Antibody variants against the sulfur carrier protein ThiS

The target is ThiS from Alphaproteobacteria: MSATISVNGLQKAATATTVFDLLREESIDPGARFLAVAINGTVVPRSKWDGAQINPGDDIEIVSAAPGG

The starting antibody Fv is: VH: EVQLVQSGAEVKKPGSSVKVSCKASGYTFLMYFIHWVRQAPGQGLEWIGEIVVIFDVTKYNQKFKDRATLTVDKSTSTAYMELSSLRSEDTAVYYCARSSTGIGPGVLDVWGQGTLVTVSS VL: DIQMTQSPSSVSASVGDRVTITCKASQSIGTYLAWYQQKPGKSPKLLIYKTGNLASGVPSRFSDSGSGTDFTLTISSLQPEDFATYFCQQYYSYPLTFGGGTKVEIK

The site centers on target strand residues Leu35 to Ala38 and Glu61 to Ser64, a mostly hydrophobic surface with one acidic side chain. Around it lie target Asn8, Leu10, Ile28, Phe34, Gly41, Val43 and the tail from Ala65 onward. Numbering runs sequentially along each chain. All structures and binding effects here are computed and would need confirming by experiment.

We begin with heavy Met31Ile/Gly102Arg plus light Tyr94Ser. Heavy Met31, in CDR-H1, lies across target Ala36, Val37, Ala38, Glu61, Ile62 and Val63. Heavy Gly102, in CDR-H3, grazes target Asn8, and light Tyr94 has no stable partner. The prediction is that binding is about flat, so the start remains the running best. In a shifted pose, the isoleucine reaches only target Ala38 and Glu61, while the arginine forms salt bridges with target Asp59 and Glu61. The new charge pairing may offset the lost packing.

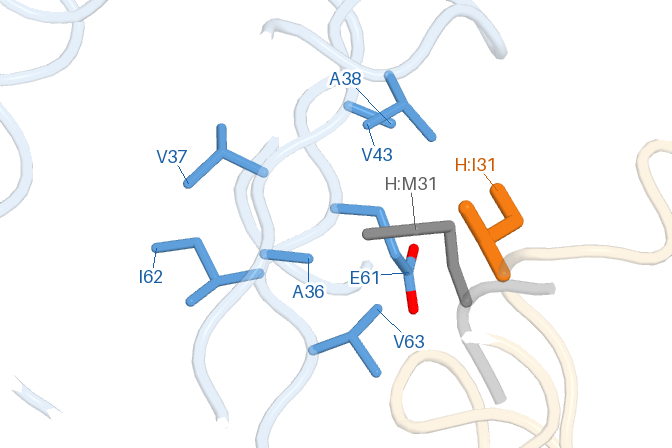
Heavy Met31Ile, with the old side chain gray, the new one orange, and target residues including Ala38, Glu61 and Val63 blue. In every panel, a dashed line is a polar contact in that particular model; a bond that most other predictions lack is treated as absent in the text.

Heavy Met31Leu/Gly102Arg replaces the same methionine and glycine, leaving the light chain alone. Predicted binding resembles that of the running best, which stays. The leucine touches only target Ala38 and Gly41, and the arginine again pairs with both acids, suggesting the same trade.

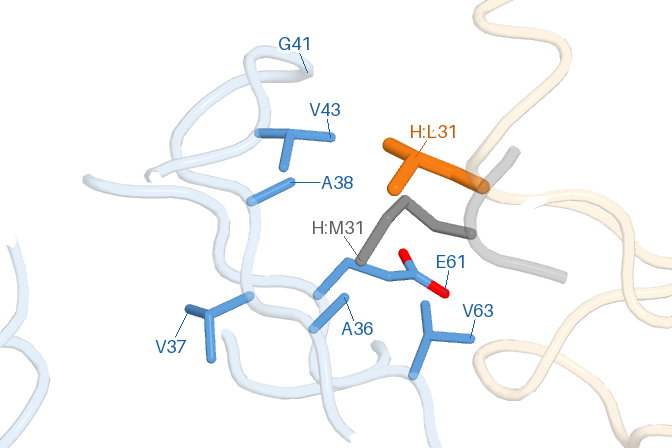
Heavy Met31Leu beside target Ala36, Ala38, Gly41 and Val63.

In CDR-H2, heavy Ile54Gly/Val57Met changes an isoleucine resting on target Ala36 and Val43 and a valine against target Phe34. The computed effect is strongly unfavorable for binding. No reliable pose emerges. Glycine would plausibly leave a hydrophobic patch uncovered, though the methionine may contribute.

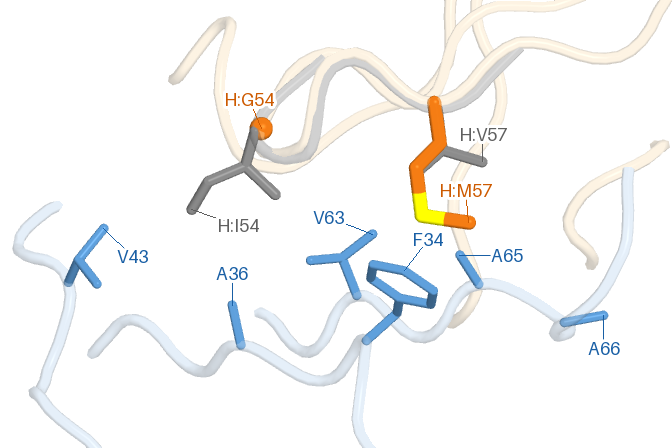
Heavy Ile54Gly/Val57Met laid onto the earlier pose, near target Phe34, Ala36 and Val43.

Heavy Tyr32Arg/Pro105Asn replaces a CDR-H1 tyrosine hydrogen-bonded to target Glu61 and a CDR-H3 proline with no lasting contact. According to the structural model, the pair greatly increases binding, and it becomes the running best. The arginine makes a salt bridge with target Glu61, while the asparagine finds no steady partner. The pose shifts, bringing light Tyr94 onto target Pro67 and passing a hydrogen bond with the target Ser64 backbone from heavy Thr101 to heavy Gly102. Either the charge pair or a loop freed from proline could be responsible.

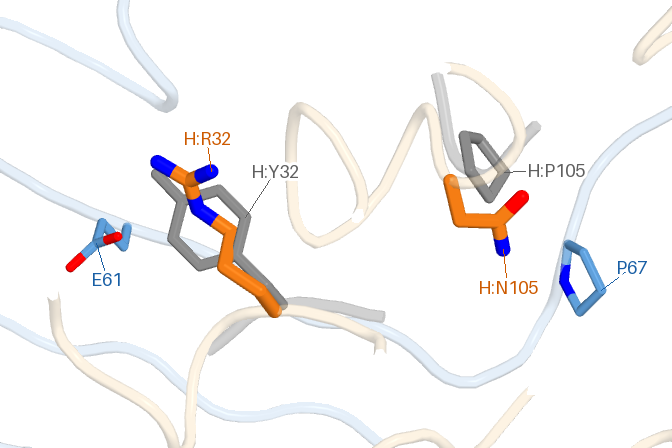
Heavy Tyr32Arg/Pro105Asn with target Glu61 and Pro67.

Heavy Leu30Ile plus light Tyr92Phe alters two rim residues: the leucine brushes target Val43 and Val63, the tyrosine target Gly68 and Gly69. The variant appears to impair predicted binding. The isoleucine keeps its glancing contacts, but the phenylalanine holds none. Heavy Thr28 loses target Gly41 and its hydrogen bond to target Glu61, and heavy Met31 loses target Ala36, so branching near the backbone may unsettle CDR-H1.

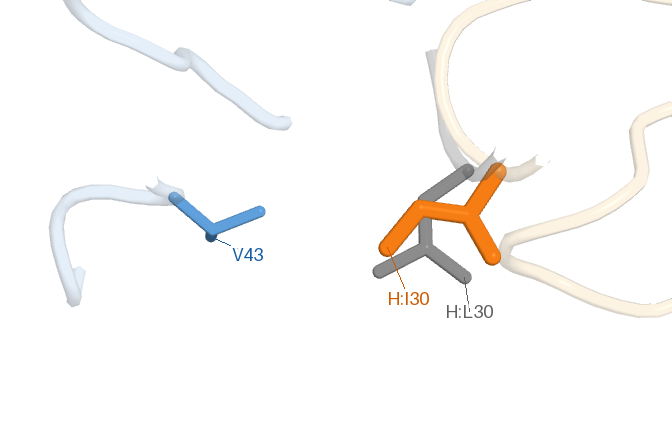
Heavy Leu30Ile next to target Val43.

Heavy Phe55Arg plus light Ser93Ala exchanges a CDR-H2 ring lying on target Phe34, Leu35 and Ala36, and a serine just reaching target Gly69. Here the prediction is that binding is sharply down. The complex has no dependable pose, but a charged group seems a poor substitute on that nonpolar patch.

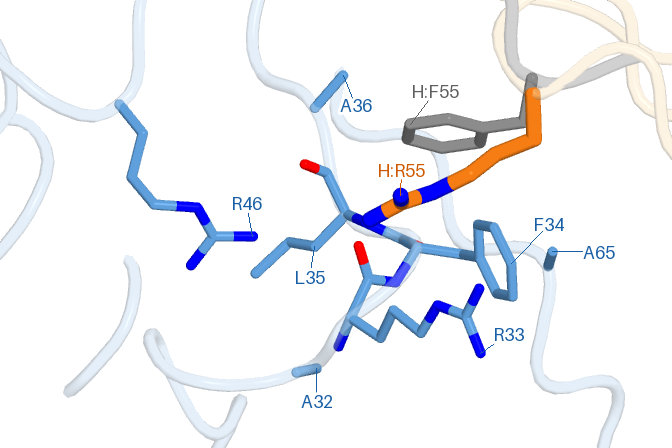
Heavy Phe55Arg laid onto the earlier pose, near target Phe34, Leu35, Ala36 and Arg46.

Heavy Arg32Tyr/Ser100Asn/Thr101Leu returns the arginine paired with target Glu61 to tyrosine and changes two CDR-H3 residues, an unengaged serine and a threonine against target Asn8. Modelled binding surpasses that of the running best, and this variant takes over, keeping heavy Asn105. As the pose shifts, the leucine settles on target Ile62 and Ser64, and heavy Asn100 hydrogen-bonds to the target Asn8 backbone. The tyrosine only skims target Glu61 and Val63, so the CDR-H3 gains seem to outweigh the lost salt bridge.

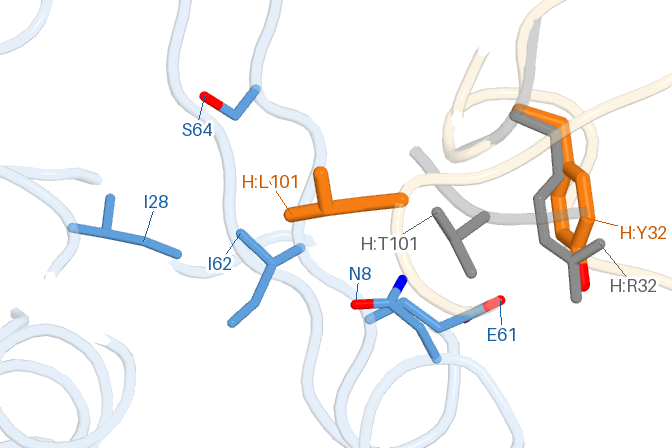
Heavy Arg32Tyr/Thr101Leu near target Glu61, Ile62 and Ser64, with the old binder laid onto the new pose.

Heavy Lys59Thr/Gly102Asp changes a CDR-H2 lysine grazing target Gly69 and the glycine, now close to target Asn8 and Leu10. The predicted effect on binding is very unfavorable. There is no trustworthy pose to inspect, although an aspartate might be repelled by the target acids that arginine reached from this position.

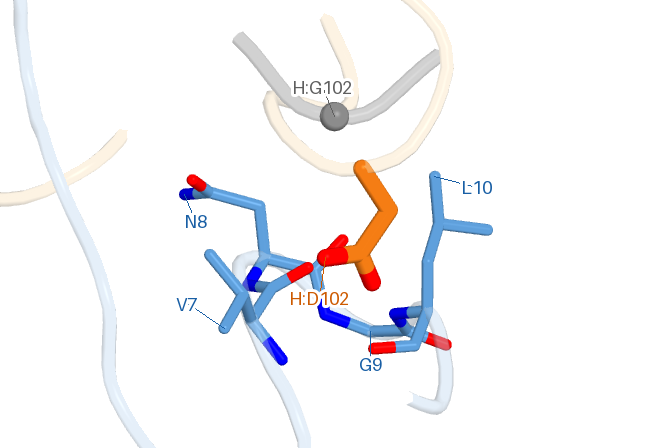
Heavy Gly102Asp laid onto the earlier pose, beside target Val7 to Leu10.

Heavy Met31Leu/Gly102Ala swaps the methionine spanning both target strands and adds a methyl to that same glycine. In the structural model, this greatly decreases binding. The alanine meets target Asn8, but the leucine covers only target Ala38, Gly41 and Glu61. The pose moves, heavy Thr28 loses its hydrogen bond, and heavy Ile54 leaves target Ala36 and Val43. Leucine probably fits less well than flexible, unbranched methionine, with no arginine here to compensate.

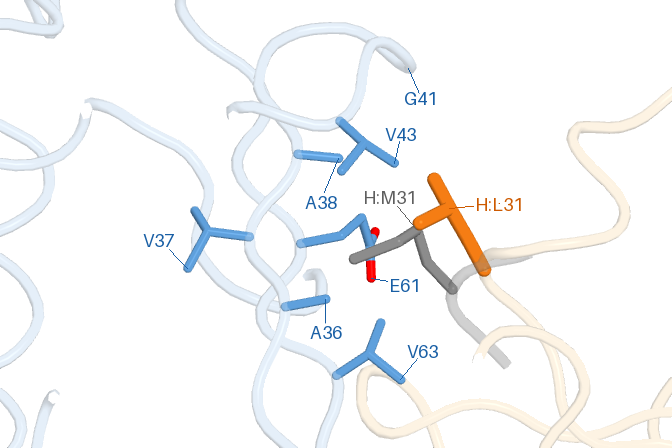
Heavy Met31Leu among target Ala38, Gly41, Glu61 and Val63.

Heavy Phe55Tyr/Asn100Phe adds a hydroxyl to the ring on target Phe34 to Ala36 and replaces the asparagine bonded to target Asn8. This appears to impair computed binding severely, leaving no convincing pose. Burying the hydroxyl or crowding CDR-H3 with a ring could each be costly.

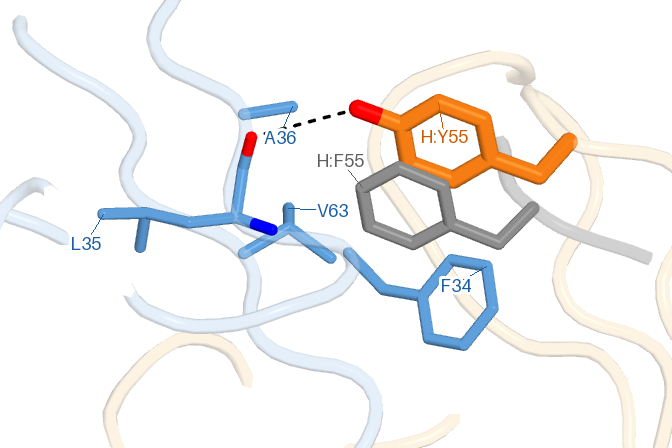
Heavy Phe55Tyr with target Phe34, Leu35, Ala36 and Val63.

Heavy Thr28Ile/Asn100Ser changes that asparagine along with the CDR-H1 threonine that touches target Gly41 and hydrogen-bonds to target Glu61. The computed call is that binding is far down. The pose is uncertain, but isoleucine has no hydroxyl to offer the glutamate, which may be part of the reason.

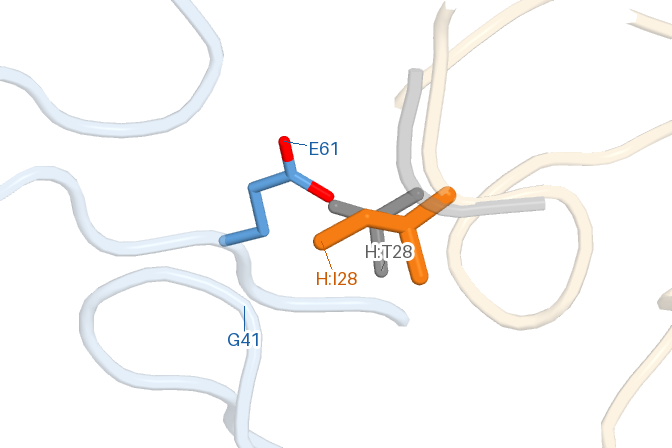
Heavy Thr28Ile beside target Gly41 and Glu61.

Heavy Met31Leu plus light Thr31Asn changes the strand-spanning methionine and a CDR-L1 threonine without a stable contact. Predicted binding trails far behind that of the running best. The leucine keeps only target Ala38, Glu61 and Val63, and the heavy Thr28 bond and heavy Ile54 packing go again. Since the asparagine also makes no steady contact, the leucine is the likelier cause.

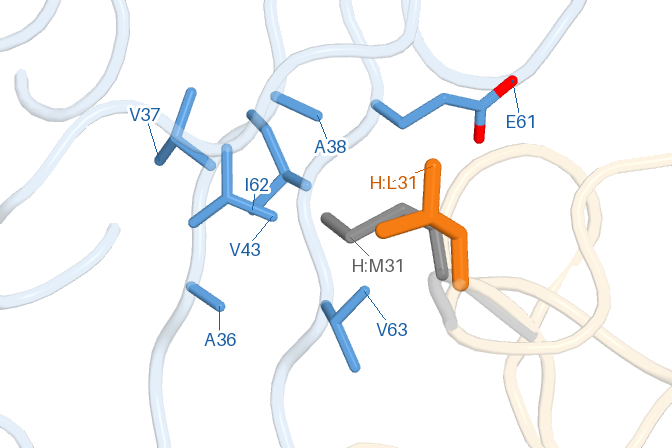
Heavy Met31Leu over target Ala36 to Ala38 and Glu61 to Val63.

Heavy Leu101Asn/Gly102Lys replaces the leucine on target Ile62 and Ser64 and the glycine by target Asn8. The modelled effect is strongly unfavorable for binding. The new asparagine bonds to the target Ile62 backbone and the lysine pairs with target Asp59, while heavy Asn100 loses its hydrogen bond. These polar contacts may not repay the cost of shedding water and losing the leucine.

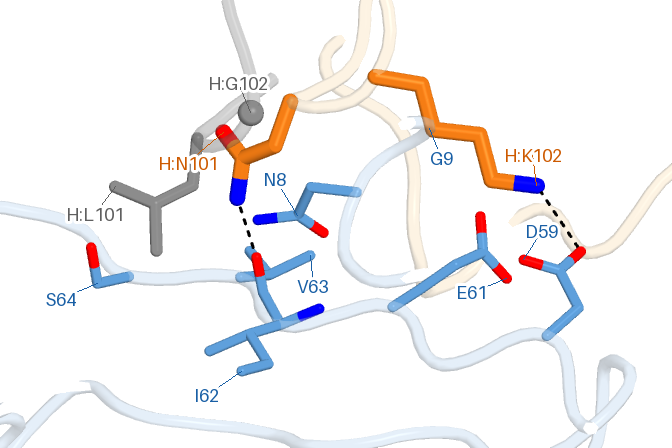
Heavy Leu101Asn/Gly102Lys with target Asn8, Asp59, Ile62 and Ser64.

Heavy Phe55Ser/Gly102Pro exchanges the ring on target Phe34 to Ala36 and the glycine skimming target Asn8 and Leu10. According to the model, binding decreases steeply, and no pose is reliable. Serine would cover little of the hydrophobic patch, and proline may distort CDR-H3.

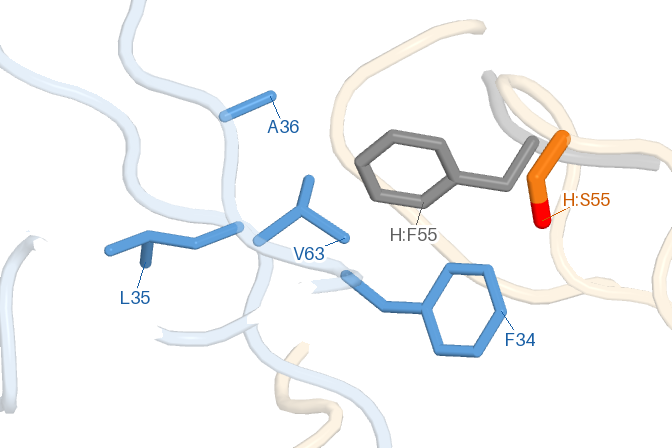
Heavy Phe55Ser laid onto the earlier pose, near target Phe34, Leu35, Ala36 and Val63.

Heavy Met31Leu/Asn100Ser/Leu101Thr changes the central methionine and returns the residues on target Asn8, Ile62 and Ser64 to their starting identities. The combination appears to weaken predicted binding. The threonine bonds to the target Ser64 backbone, but the serine merely brushes target Glu61, the leucine covers less than methionine, and heavy Thr28 loses its bond. Both loops may share the cost.

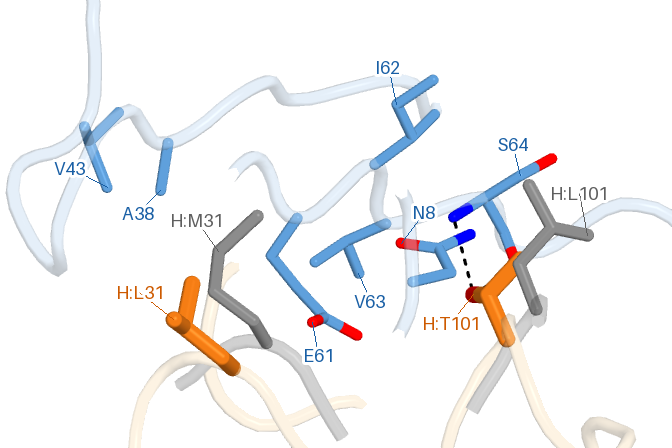
Heavy Met31Leu/Leu101Thr with target Ala38 and Glu61 to Ser64.

Heavy Leu101Ile/Asn105Gly alters the leucine on target Ile62 and Ser64 and an asparagine that now hydrogen-bonds to the target Ser64 backbone. The prediction is that binding falls sharply. The isoleucine only grazes the target, the glycine has no lasting contact, and heavy Asn100 loses its hydrogen bond. Different branching and a more flexible backbone could both loosen CDR-H3.

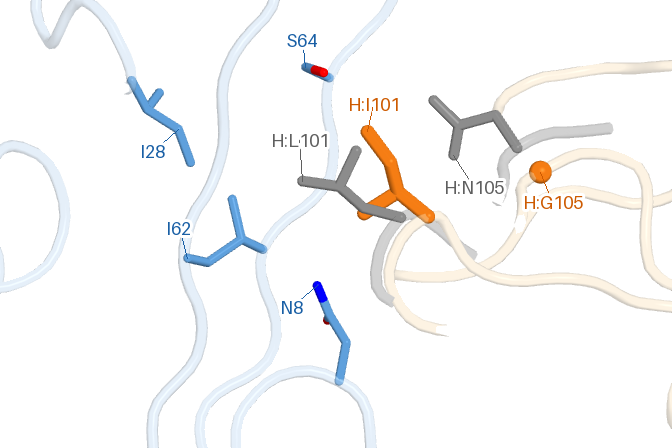
Heavy Leu101Ile/Asn105Gly near target Asn8, Ile28, Ile62 and Ser64.

Heavy Val57Glu/Ile103Leu changes the valine against target Phe34 and a CDR-H3 isoleucine with no stable partner. Computed binding surpasses that of the running best, and both mutations are carried forward. The glutamate still rests on target Phe34, the leucine remains unengaged, and heavy Asn100 loses its bond to target Asn8. The contacts do not explain the gain.

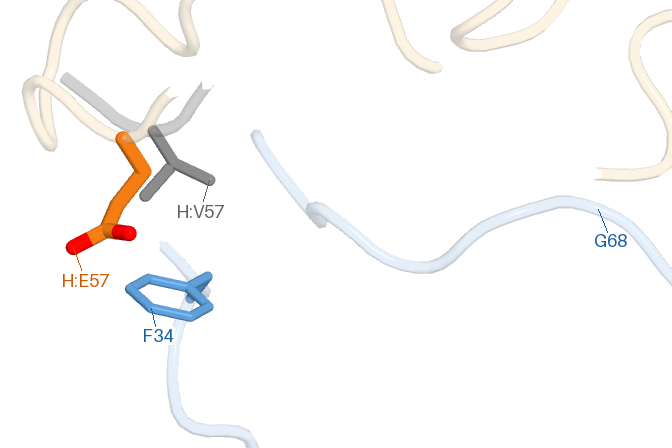
Heavy Val57Glu with target Phe34 and Gly68.

Heavy Met31Ile/Gly102Leu replaces the methionine across the two strands and the glycine near target Asn8 and Leu10. The predicted effect is very unfavorable for binding. The pose is uncertain, but isoleucine probably covers less surface again, and leucine cannot supply arginine's salt bridges.

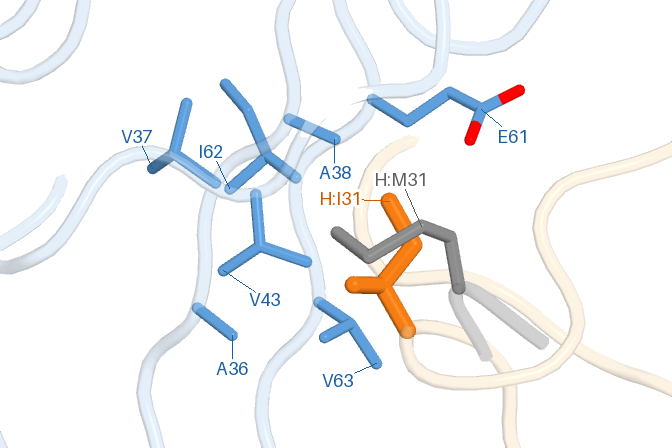
Heavy Met31Ile over target Ala36 to Ala38 and Glu61 to Val63.

The overall best carries heavy Val57Glu/Ser100Asn/Thr101Leu/Ile103Leu/Pro105Asn and is predicted to bind far better than the start, with a confidently modelled interface: VH: EVQLVQSGAEVKKPGSSVKVSCKASGYTFLMYFIHWVRQAPGQGLEWIGEIVVIFDETKYNQKFKDRATLTVDKSTSTAYMELSSLRSEDTAVYYCARSNLGLGNGVLDVWGQGTLVTVSS VL: DIQMTQSPSSVSASVGDRVTITCKASQSIGTYLAWYQQKPGKSPKLLIYKTGNLASGVPSRFSDSGSGTDFTLTISSLQPEDFATYFCQQYYSYPLTFGGGTKVEIK

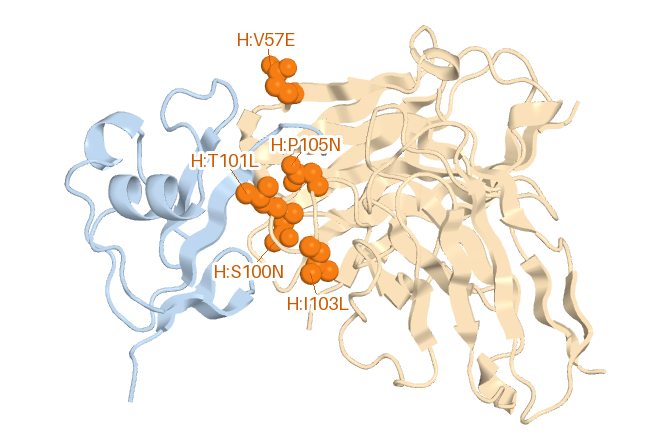
The final complex, with the target pale blue, the binder pale orange, and side chains that differ from the start as orange spheres.

The predictions favor a hydrophobic interface carried by the heavy chain, with flexible Met31 spanning both target strands, aliphatic Ile54 on target Ala36, Val43 and Val63, aromatic Phe55 on target Phe34 to Ala36, and Leu101 on target Ile62 and Ser64. Small polar side chains add hydrogen bonds, heavy Thr28 to target Glu61 and heavy Asn105 to the target Ser64 backbone. At the rim, heavy Glu57 meets target Phe34, heavy Phe33 target Ala65, and light Tyr94 target Pro67.

Because the mutations come in groups, single-position preferences are inferences. In the heavy chain, the predictions argue against branching at 31, stripping the side chain from 54, placing polar groups at 55, replacing Leu101, or giving up the hydrogen bonds at 28 and 105. Glycine looks safest at heavy 102, where only the arginine variants hold level.